Researcher: The target is WhiE I from Streptomyces: MQRYAITFRVRPGTEEAVKELLMSYRPPKLHAADGTRLLGGSVFMKDGQIVRMIEIDGTLDGLIEHLSQDASIQEVERRLDEYLVEEDRRAADTPDGARAFFRRALMEHVTTRRAPDRAAAADGASS

The starting antibody Fv, with its heavy (HC) and light (LC) chains each numbered sequentially, is: VH: EVQLVESGGGLMRPGGSLKLSCAASGFDFNEDWMSWVRQTPEKRLEWVAYILARTRKTYYADTEKGRFTISRDNAKNTLYLQLSSLKIEDTAMYYCVRMDPWPYTFEYWGQGTSVTVSS VL: DIKMTQSPSSMYASLGERVTFTCKASQDVDDDVSWFQQRPGKSPKTLIYRSDELLDGVPSRFSGSGSGQDYSLTISSLEYEDMGVYFCLQMYDDPFTFGGGTKLELK

Modelled complex:
């Protein structure tokens, strides 16, 4: 299981429109063409700064390709461009604008900590 | 354990009003979309409405627009359906349904509450 | 509105048989098809979402497939508890619409 996050900023005064957009879209298909599985995600916002986290089982390249080809995600990205600050907008005239945006916005993974699975931990402890 | 318990159904005359309730437990009600689906006496399933989690934006099937109102009270973990101007064809079993946006399906169905409209 | 057509309205099969239900949409619904089982006297239970994903707790003998306008649900080896009515639903566009159902009865 891998976790990835991107961050980007929206213009002042557009925050509520952006929240509505990000809460209401149809999610992408959960299986990518290369076998990557989309397992879940979260979106956070503070002062116009957005963090979008996604969990997968597979590859980052598989995730990026899958999202860039998904019709619902394409529509969300198109509408989102209206709200992004200039430096975070996709390059409108390049075929690779979506890939370039994801790579530019990609956050460094610092750490992950999780509680053990209670059922699995109990089994391991007893053996 | 996820539980959805509908109530408020009954026998009504045409033109009447009724408020259905759905008590939810066993999941984070505040994060989930909620829906009402009905099953006619002919056993056909018909989507009625859904409501988003945080913005509470609402969506309705065209045939029920203006007569039915979906709402939620997140403090009480309760979903509502206000039925107004009831017609005989509104006779159905009304199901409260959990609609999780990630799987994007009607994930869990309640037991239903029966609404009968007859003169 | 998008019409979801299920036929036949009923079918009979024996325990252990492979059973396939079909559902045809009046237009491309981009795999936004779910399948539900309704046992006699019970509320519907969700089996499959997004055309081919099993909901947690659904037995692995159930599988979904299809794309575009044509979708199917398969039971690989029919068991006694599988008796009931099976419905499809599209969630691609408002209003969300169900198929008319196919009743499965054991021989």
């Amino acid at each position: 299981m891998q976790r990835y996050a991107i961050t980007f900023r929206v213009r002042p005064g557009t925050e509520e429109a952006v929240k509505e957009l990000l809460m209401s879209y149809r999610p992408p298909k959960l299986h990518a063409a290369d076998g990557t599985r989309l397992l879940g995600g979260s979106v956070f916002m503070k002062d116009g700064q957005i963090v979008r986290m996604i969990e997968i089982d597979g590859t980052l390249d598989g995730l990026i390709e899958h999202l860039s080809q998904d019709a619902s995600i394409q529509e969300v990205e198109r509408r989102l461009d209206e709200y992004l600050v200039e430096e975070d907008r996709r390059a409108a005239d390049t075929p690779d604008g979506a890939r370039a945006f994801f790579r530019r916005a990609l956050m460094e993974h610092v750490t992950t900590r999780r509680a053990p699975d209670r059922a699995a931990a109990a089994d391991g402890a007893s053996s | 354990e996820v539980q959805l318990v509908e109530s408020g159904g009954g026998l009504m005359r045409p033109g009447g009003s009724l408020k259905l309730s759905c008590a939810a437990s066993g999941f984070d009600f505040n994060e989930d979309w909620m829906s009402w689906v009905r099953q006619t006496p002919e056993k056909r399933l018909e989507w009625v409405a859904y409501i988003l989690a945080r913005t509470r934006k609402t969506y309705y099937a065209d045939t029920e627009k203006g007569r039915f109102t979906i709402s939620r009270d997140n403090a009480k973990n309760t979903l509502y359906l206000q039925l107004s101007s009831l017609k005989i064809e509104d006779t159905a079993m009304y199901y409260c349904v959990r609609m999780d946006p990630w799987p994007y399906t009607f994930e869990y169905w309640g037991q239903g509450t029966s609404v009968t409209v007859s003169s | 509105d998008i019409k979801m057509t299920q036929s036949p309205s009923s079918m009979y099969a024996s325990l252990g048989e492979r059973v396939t239900f079909t559902c045809k949409a009046s237009q491309d619904v981009d795999d936004d098809v779910s399948w539900f089982q309704q046992r006699p006297g019970k509320s519907p239970k969700t089996l499959i979402y997004r055309s081919d994903e099993l909901l947690d707790g659904v037995p692995s003998r159930f599988s979904g497939s299809g794309s575009g306008q044509d979708y199917s649900l398969t039971i690989s080896s029919l068991e006694y508890e599988d008796m009931g009515v099976y419905f499809c639903l599209q969630m691609y566009d408002d209003p969300f619409t169900f198929g008319g159902g196919t009743k499965l009865e054991l021989k």

Modeller: All structures and outcomes here are computed predictions, with no experimental confirmation.

Researcher: The first step puts glutamate in place of LC Asp32 and aspartate in place of LC Tyr92. Both old residues contact target Arg26, Asp32 through a salt bridge. Does this affect binding at all?

Modeller: Not really; it is predicted to be about neutral, so the starting design remains the current lead. Both acids pair with Arg26, and Glu32 also reaches target Lys29. LC Asp31 loses its own bridge to Lys29, so the changes may cancel.

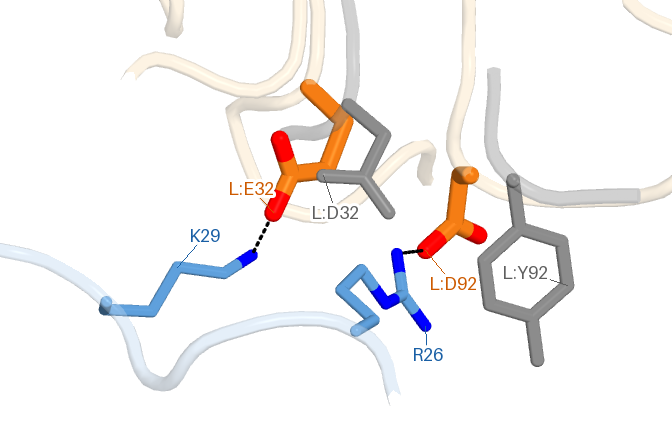
Glutamate in place of LC Asp32 and aspartate in place of LC Tyr92 near target Arg26 and Lys29, with old side chains gray, new ones orange and target residues blue. Only one of the repeated predictions is pictured each time, with dashes for its possible hydrogen bonds; the text follows the consensus of the predictions, so the two can differ.

Researcher: Next come phenylalanine in place of HC Trp102, isoleucine in place of HC Pro103 and aspartate in place of LC Glu53. Trp102 rests against target Leu30, Leu38, Leu39 and Gly40, Pro103 has no consistent contact, and Glu53 hydrogen-bonds to target His31. What happens to complex formation?

Modeller: It is predicted to be favoured, and this becomes the current lead. Phe102 covers the same hydrophobic patch, Ile103 adds packing against Leu30, and Asp53 keeps His31 while pairing with target Arg37. Either addition could contribute.

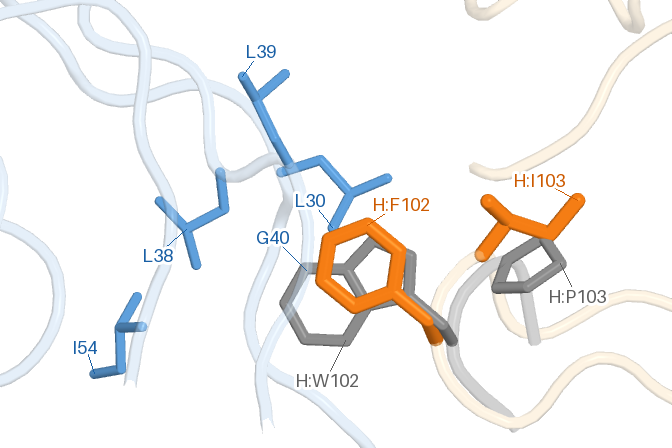
Phenylalanine in place of HC Trp102 and isoleucine in place of HC Pro103, with target Leu30, Leu38, Leu39 and Gly40.

Researcher: Take methionine in place of both HC Pro101 and LC Asp32, and leucine in place of LC Asp53. Pro101 grazes target Pro27, while the aspartates hold target Arg26, His31 and Arg37. Is the complex more or less stable?

Modeller: Far less stable, by prediction, so the lead stands. No reliable pose emerges, though removing two acids facing arginines is a plausible cause.

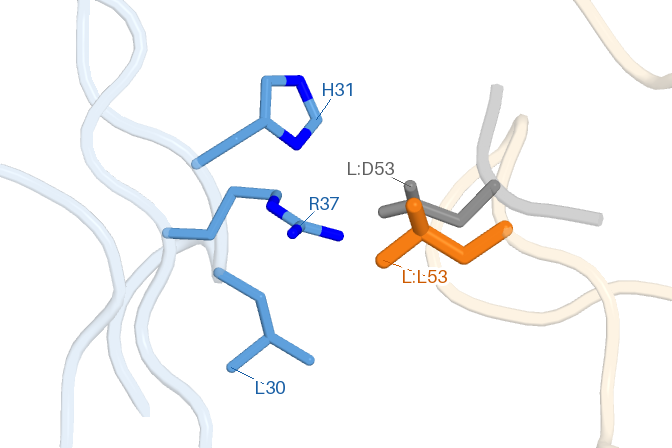
Leucine in place of LC Asp53, with target Leu30, His31 and Arg37.

Researcher: Consider tryptophan in place of HC Phe102, on the leucine patch, and asparagine in place of LC Arg50, which hydrogen-bonds to target Pro27's backbone near the like-charged Arg26. Would this bind less well than the current lead?

Modeller: Yes, less well in the model, and it is dropped. Trp102 touches the same residues, while Asn50 bonds to target Lys29 instead. The lost backbone bond or the larger ring may be responsible.

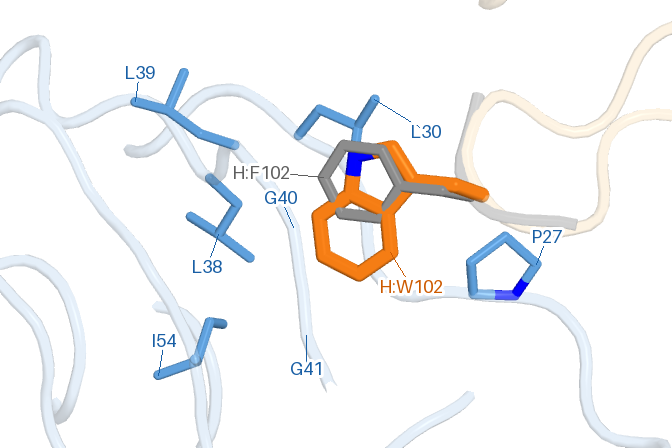
Tryptophan in place of HC Phe102, with target Leu30, Leu38, Leu39 and Gly40.

Researcher: Now glycine in place of HC Tyr59, histidine in place of HC Tyr104 and phenylalanine in place of LC Asp30. Tyr59 brushes target Ser24, Tyr104 lies against target Arg26 and Pro27, and Asp30 pairs with target Arg26 and Lys29. Harmful or helpful?

Modeller: Predicted harmful, so the lead stays. His104 keeps its neighbours, but Gly59 loses contact and Phe30 only skims Arg26. Losing Asp30's salt bridges probably contributes.

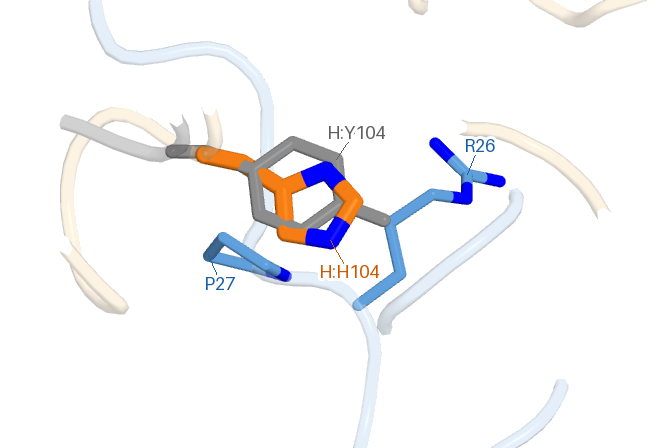
Histidine in place of HC Tyr104, with target Arg26 and Pro27.

Researcher: Suppose arginine in place of HC Leu52, glutamine in place of LC Asp30 and serine in place of LC Tyr49. Leu52 sits against target Met23 and Ser24, Asp30 makes those bridges, and Tyr49 lightly touches target Leu30 and Arg37. Does binding change?

Modeller: Yes, it is predicted to weaken, and the edits are discarded. Arg52 bonds to Ser24's backbone but leaves Met23, Gln30 forms no bridges, and Ser49 loses contact. HC Trp33 also leaves Ser24, suggesting poorer packing on the target helix.

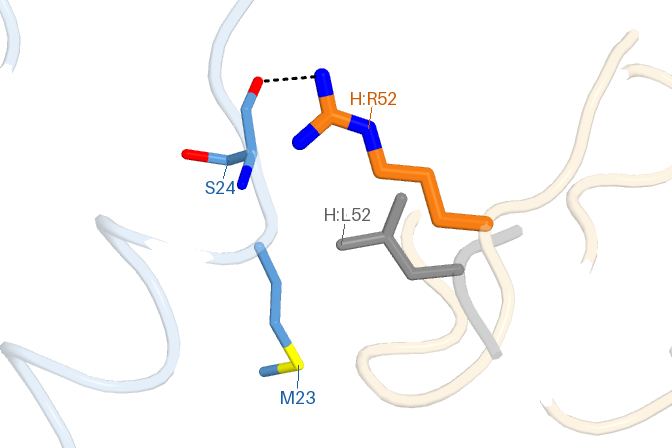
Arginine in place of HC Leu52, with target Met23 and Ser24.

Researcher: Another step has aspartate in place of HC Tyr59, serine in place of LC Asp32 and tryptophan in place of LC Tyr49. The tyrosines make only those glancing contacts; Asp32 pairs with target Arg26. How does complex formation fare?

Modeller: It is predicted to be strongly disfavoured, leaving the lead unchanged. Trp49 packs against target Leu30, but Asp59 has no lasting contact and Ser32 hardly reaches Arg26. With LC Asp30 also releasing target Lys29, the packing apparently cannot offset the lost charge pairs.

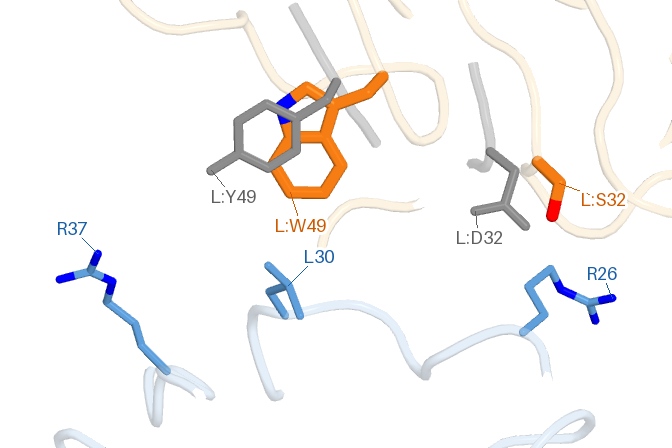
Serine in place of LC Asp32 and tryptophan in place of LC Tyr49, with target Arg26, Leu30 and Arg37.

Researcher: What about serine in place of HC Arg56 and threonine in place of LC Asp94? Neither old residue consistently touches the target. More or less stable?

Modeller: Predicted more stable, and both edits enter the current lead. The new residues make no regular contact either, so the contacts don't explain the gain.

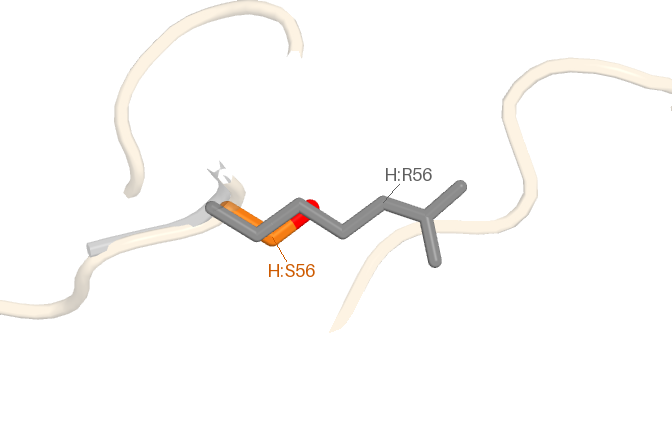
Serine in place of HC Arg56, with no target residue close enough to draw.

Researcher: Now alanine in place of HC Thr105, which has no regular contact, joins glutamate in place of LC Asp32 and aspartate in place of LC Tyr92, both at target Arg26. Would this bind less well?

Modeller: No, it is expected to bind better, and becomes the current lead. Both acids bridge to Arg26, Asp92's backbone and HC Tyr104 hydrogen-bond to it, and Glu32 lies against target Lys29. Ala105 stays out of contact. The acid pair was neutral earlier, so the alanine or the intervening edits may help this network form.

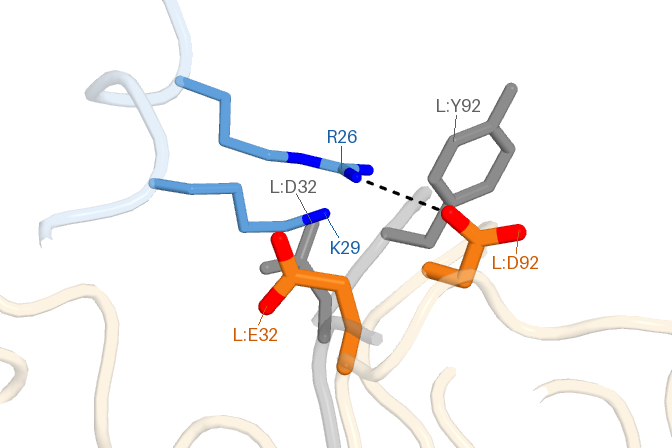
Glutamate in place of LC Asp32 and aspartate in place of LC Tyr92, with target Arg26 and Lys29.

Researcher: Take isoleucine in place of HC Tyr104, and tryptophan in place of both LC Glu32 and LC Asp93. The first two hold target Arg26, and Asp93 grazes it. Harmful or helpful?

Modeller: Very harmful in the prediction, so the lead holds. The pose is too uncertain to give contacts, but bulky nonpolar groups probably suit the charged arginine poorly.

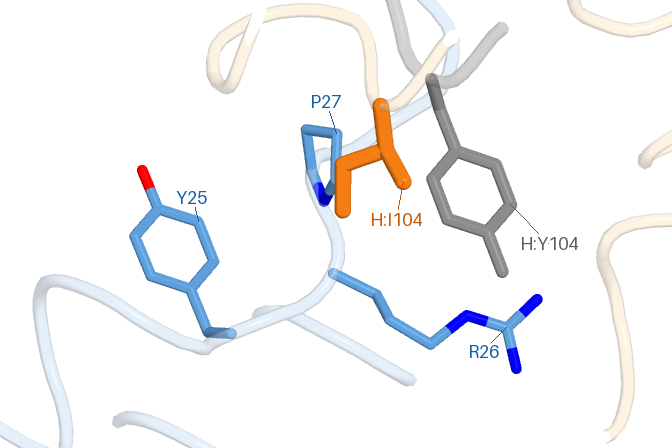
Isoleucine in place of HC Tyr104, with target Tyr25, Arg26 and Pro27.

Researcher: Next, asparagine in place of HC Lys57, tyrosine in place of LC Asp30 and glutamine in place of LC Arg50. Lys57 touches target Glu20, Asp30 pairs with target Lys29, and Arg50 lies against Lys29 while bonding to the target backbone at Pro27 and Pro28. Any effect on binding?

Modeller: Yes, a large predicted weakening, and the lead is kept. Asn57 hydrogen-bonds to Glu20, Tyr30 loses contact, and Gln50 bonds to the target backbone at Pro28 and Leu30. HC Tyr104 and LC Met91 lose their bonds to target Arg26, suggesting the loop sits less snugly.

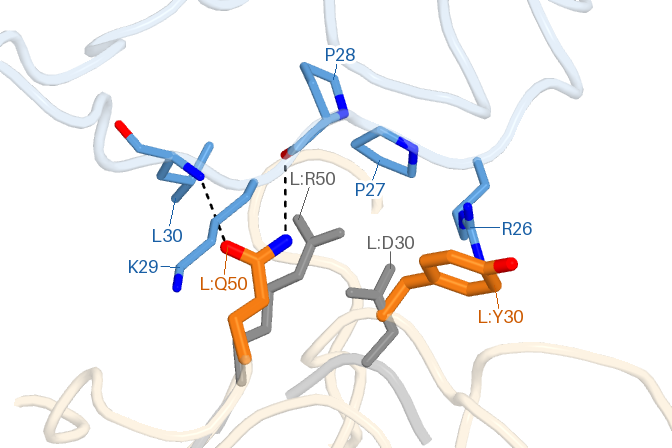
Glutamine in place of LC Arg50 and tyrosine in place of LC Asp30, with the target loop from Arg26 to Leu30.

Researcher: Consider aspartate in place of HC Tyr104, tyrosine in place of LC Arg50 and glutamine in place of LC Asp92. Tyr104 and Asp92 hold target Arg26, and Arg50 grips the loop's backbone. What is the outlook for complex formation?

Modeller: Strongly disfavoured in the model, so nothing carries forward. Asp104 gains a bridge to Arg26, but Gln92 loses one, and Tyr50 retains only packing against target Lys29. The missing backbone bonds may contribute.

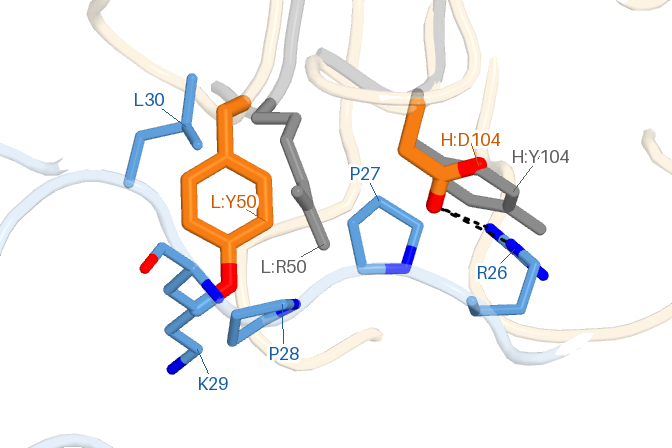
Tyrosine in place of LC Arg50 and aspartate in place of HC Tyr104, with the target loop from Arg26 to Leu30.

Researcher: Suppose methionine in place of HC Phe102, tyrosine in place of LC Arg50 and asparagine in place of LC Met91. They contact the target's leucine patch, loop backbone and Arg26, respectively. More or less stable?

Modeller: Much less stable, as modelled, and the lead stays. Met102 still covers the patch, but Tyr50 makes no backbone bonds and Asn91 loses Arg26. HC Tyr104 and LC Asp30 also lose polar contacts, which points toward the loop as the weak spot.

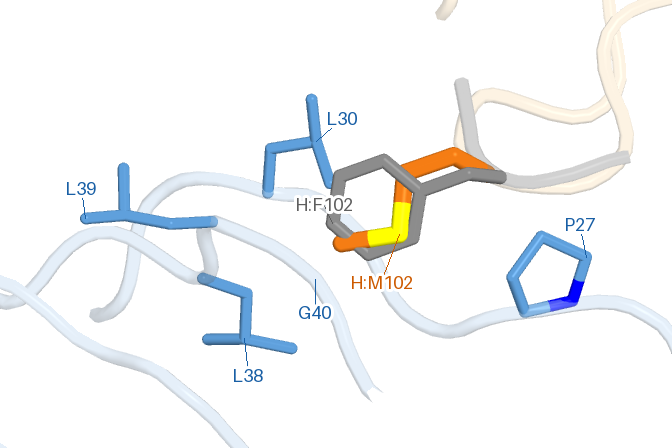
Methionine in place of HC Phe102, with target Leu30, Leu38, Leu39 and Gly40.

Researcher: Now isoleucine in place of HC Arg54, which rests on target Met23, and tryptophan in place of LC Arg50, on the loop backbone. Would this bind less well?

Modeller: Yes, far less well by prediction, so it is set aside. Ile54 keeps Met23, while Trp50 lies against target Pro28 and Lys29 without the backbone bonds. Packing seems a poor substitute, although no step changes Arg50 alone.

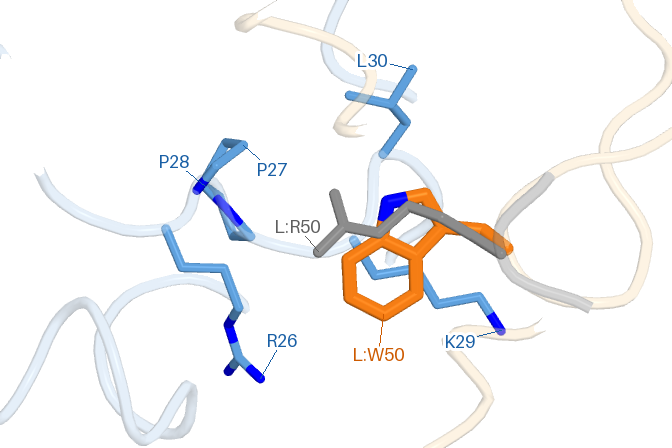
Tryptophan in place of LC Arg50, with the target loop from Arg26 to Leu30.

Researcher: Take glutamine in place of HC Ile103, glutamate in place of HC Tyr104 and tryptophan in place of LC Asp92. Ile103 touches target Leu30; the others hold target Arg26. Harmful or helpful?

Modeller: Predicted to be very harmful, with no dependable pose, and the lead stands. Losing hydrophobic packing and two established Arg26 partners could explain it.

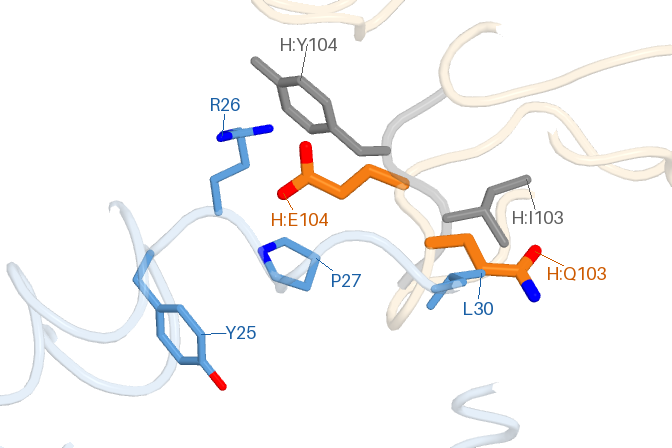
Glutamate in place of HC Tyr104 and glutamine in place of HC Ile103, with target Arg26, Pro27 and Leu30.

Researcher: Which design is best overall?

Modeller: The current lead, carrying HC Ser56, Phe102, Ile103 and Ala105 with LC Glu32, Asp53, Asp92 and Thr94. It has a confidently modelled interface and is predicted to bind far better than the start: VH: EVQLVESGGGLMRPGGSLKLSCAASGFDFNEDWMSWVRQTPEKRLEWVAYILARTSKTYYADTEKGRFTISRDNAKNTLYLQLSSLKIEDTAMYYCVRMDPFIYAFEYWGQGTSVTVSS VL: DIKMTQSPSSMYASLGERVTFTCKASQDVDDEVSWFQQRPGKSPKTLIYRSDDLLDGVPSRFSGSGSGQDYSLTISSLEYEDMGVYFCLQMDDTPFTFGGGTKLELK

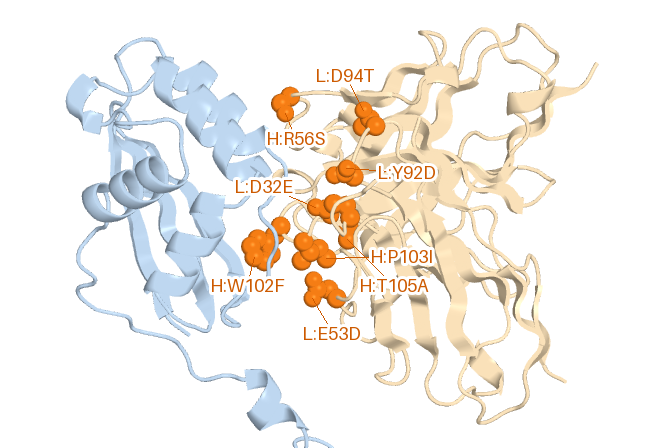
The final complex, with the target pale blue, the binder pale orange and side chains that differ from the start as orange spheres.

Researcher: What does this target want from a binder?

Modeller: The predictions favour acids at LC 30, 32 and 92 around target Arg26 and Lys29, with HC Tyr104 packing against and hydrogen-bonding to Arg26. They favour LC Arg50 bonding to the backbone of target Pro27 and Pro28, and LC Asp53 beside target His31. Hydrophobic HC Phe102 and Ile103 suit the patch around target Leu30, while HC Trp33, Leu52, Arg54 and Lys57 cover the target helix from Glu20 to Ser24.

Avoid neutralising those acids or replacing LC Arg50 or HC Tyr104. Every variant doing so is predicted to bind less well, though the edits always come in groups, so individual blame remains an inference.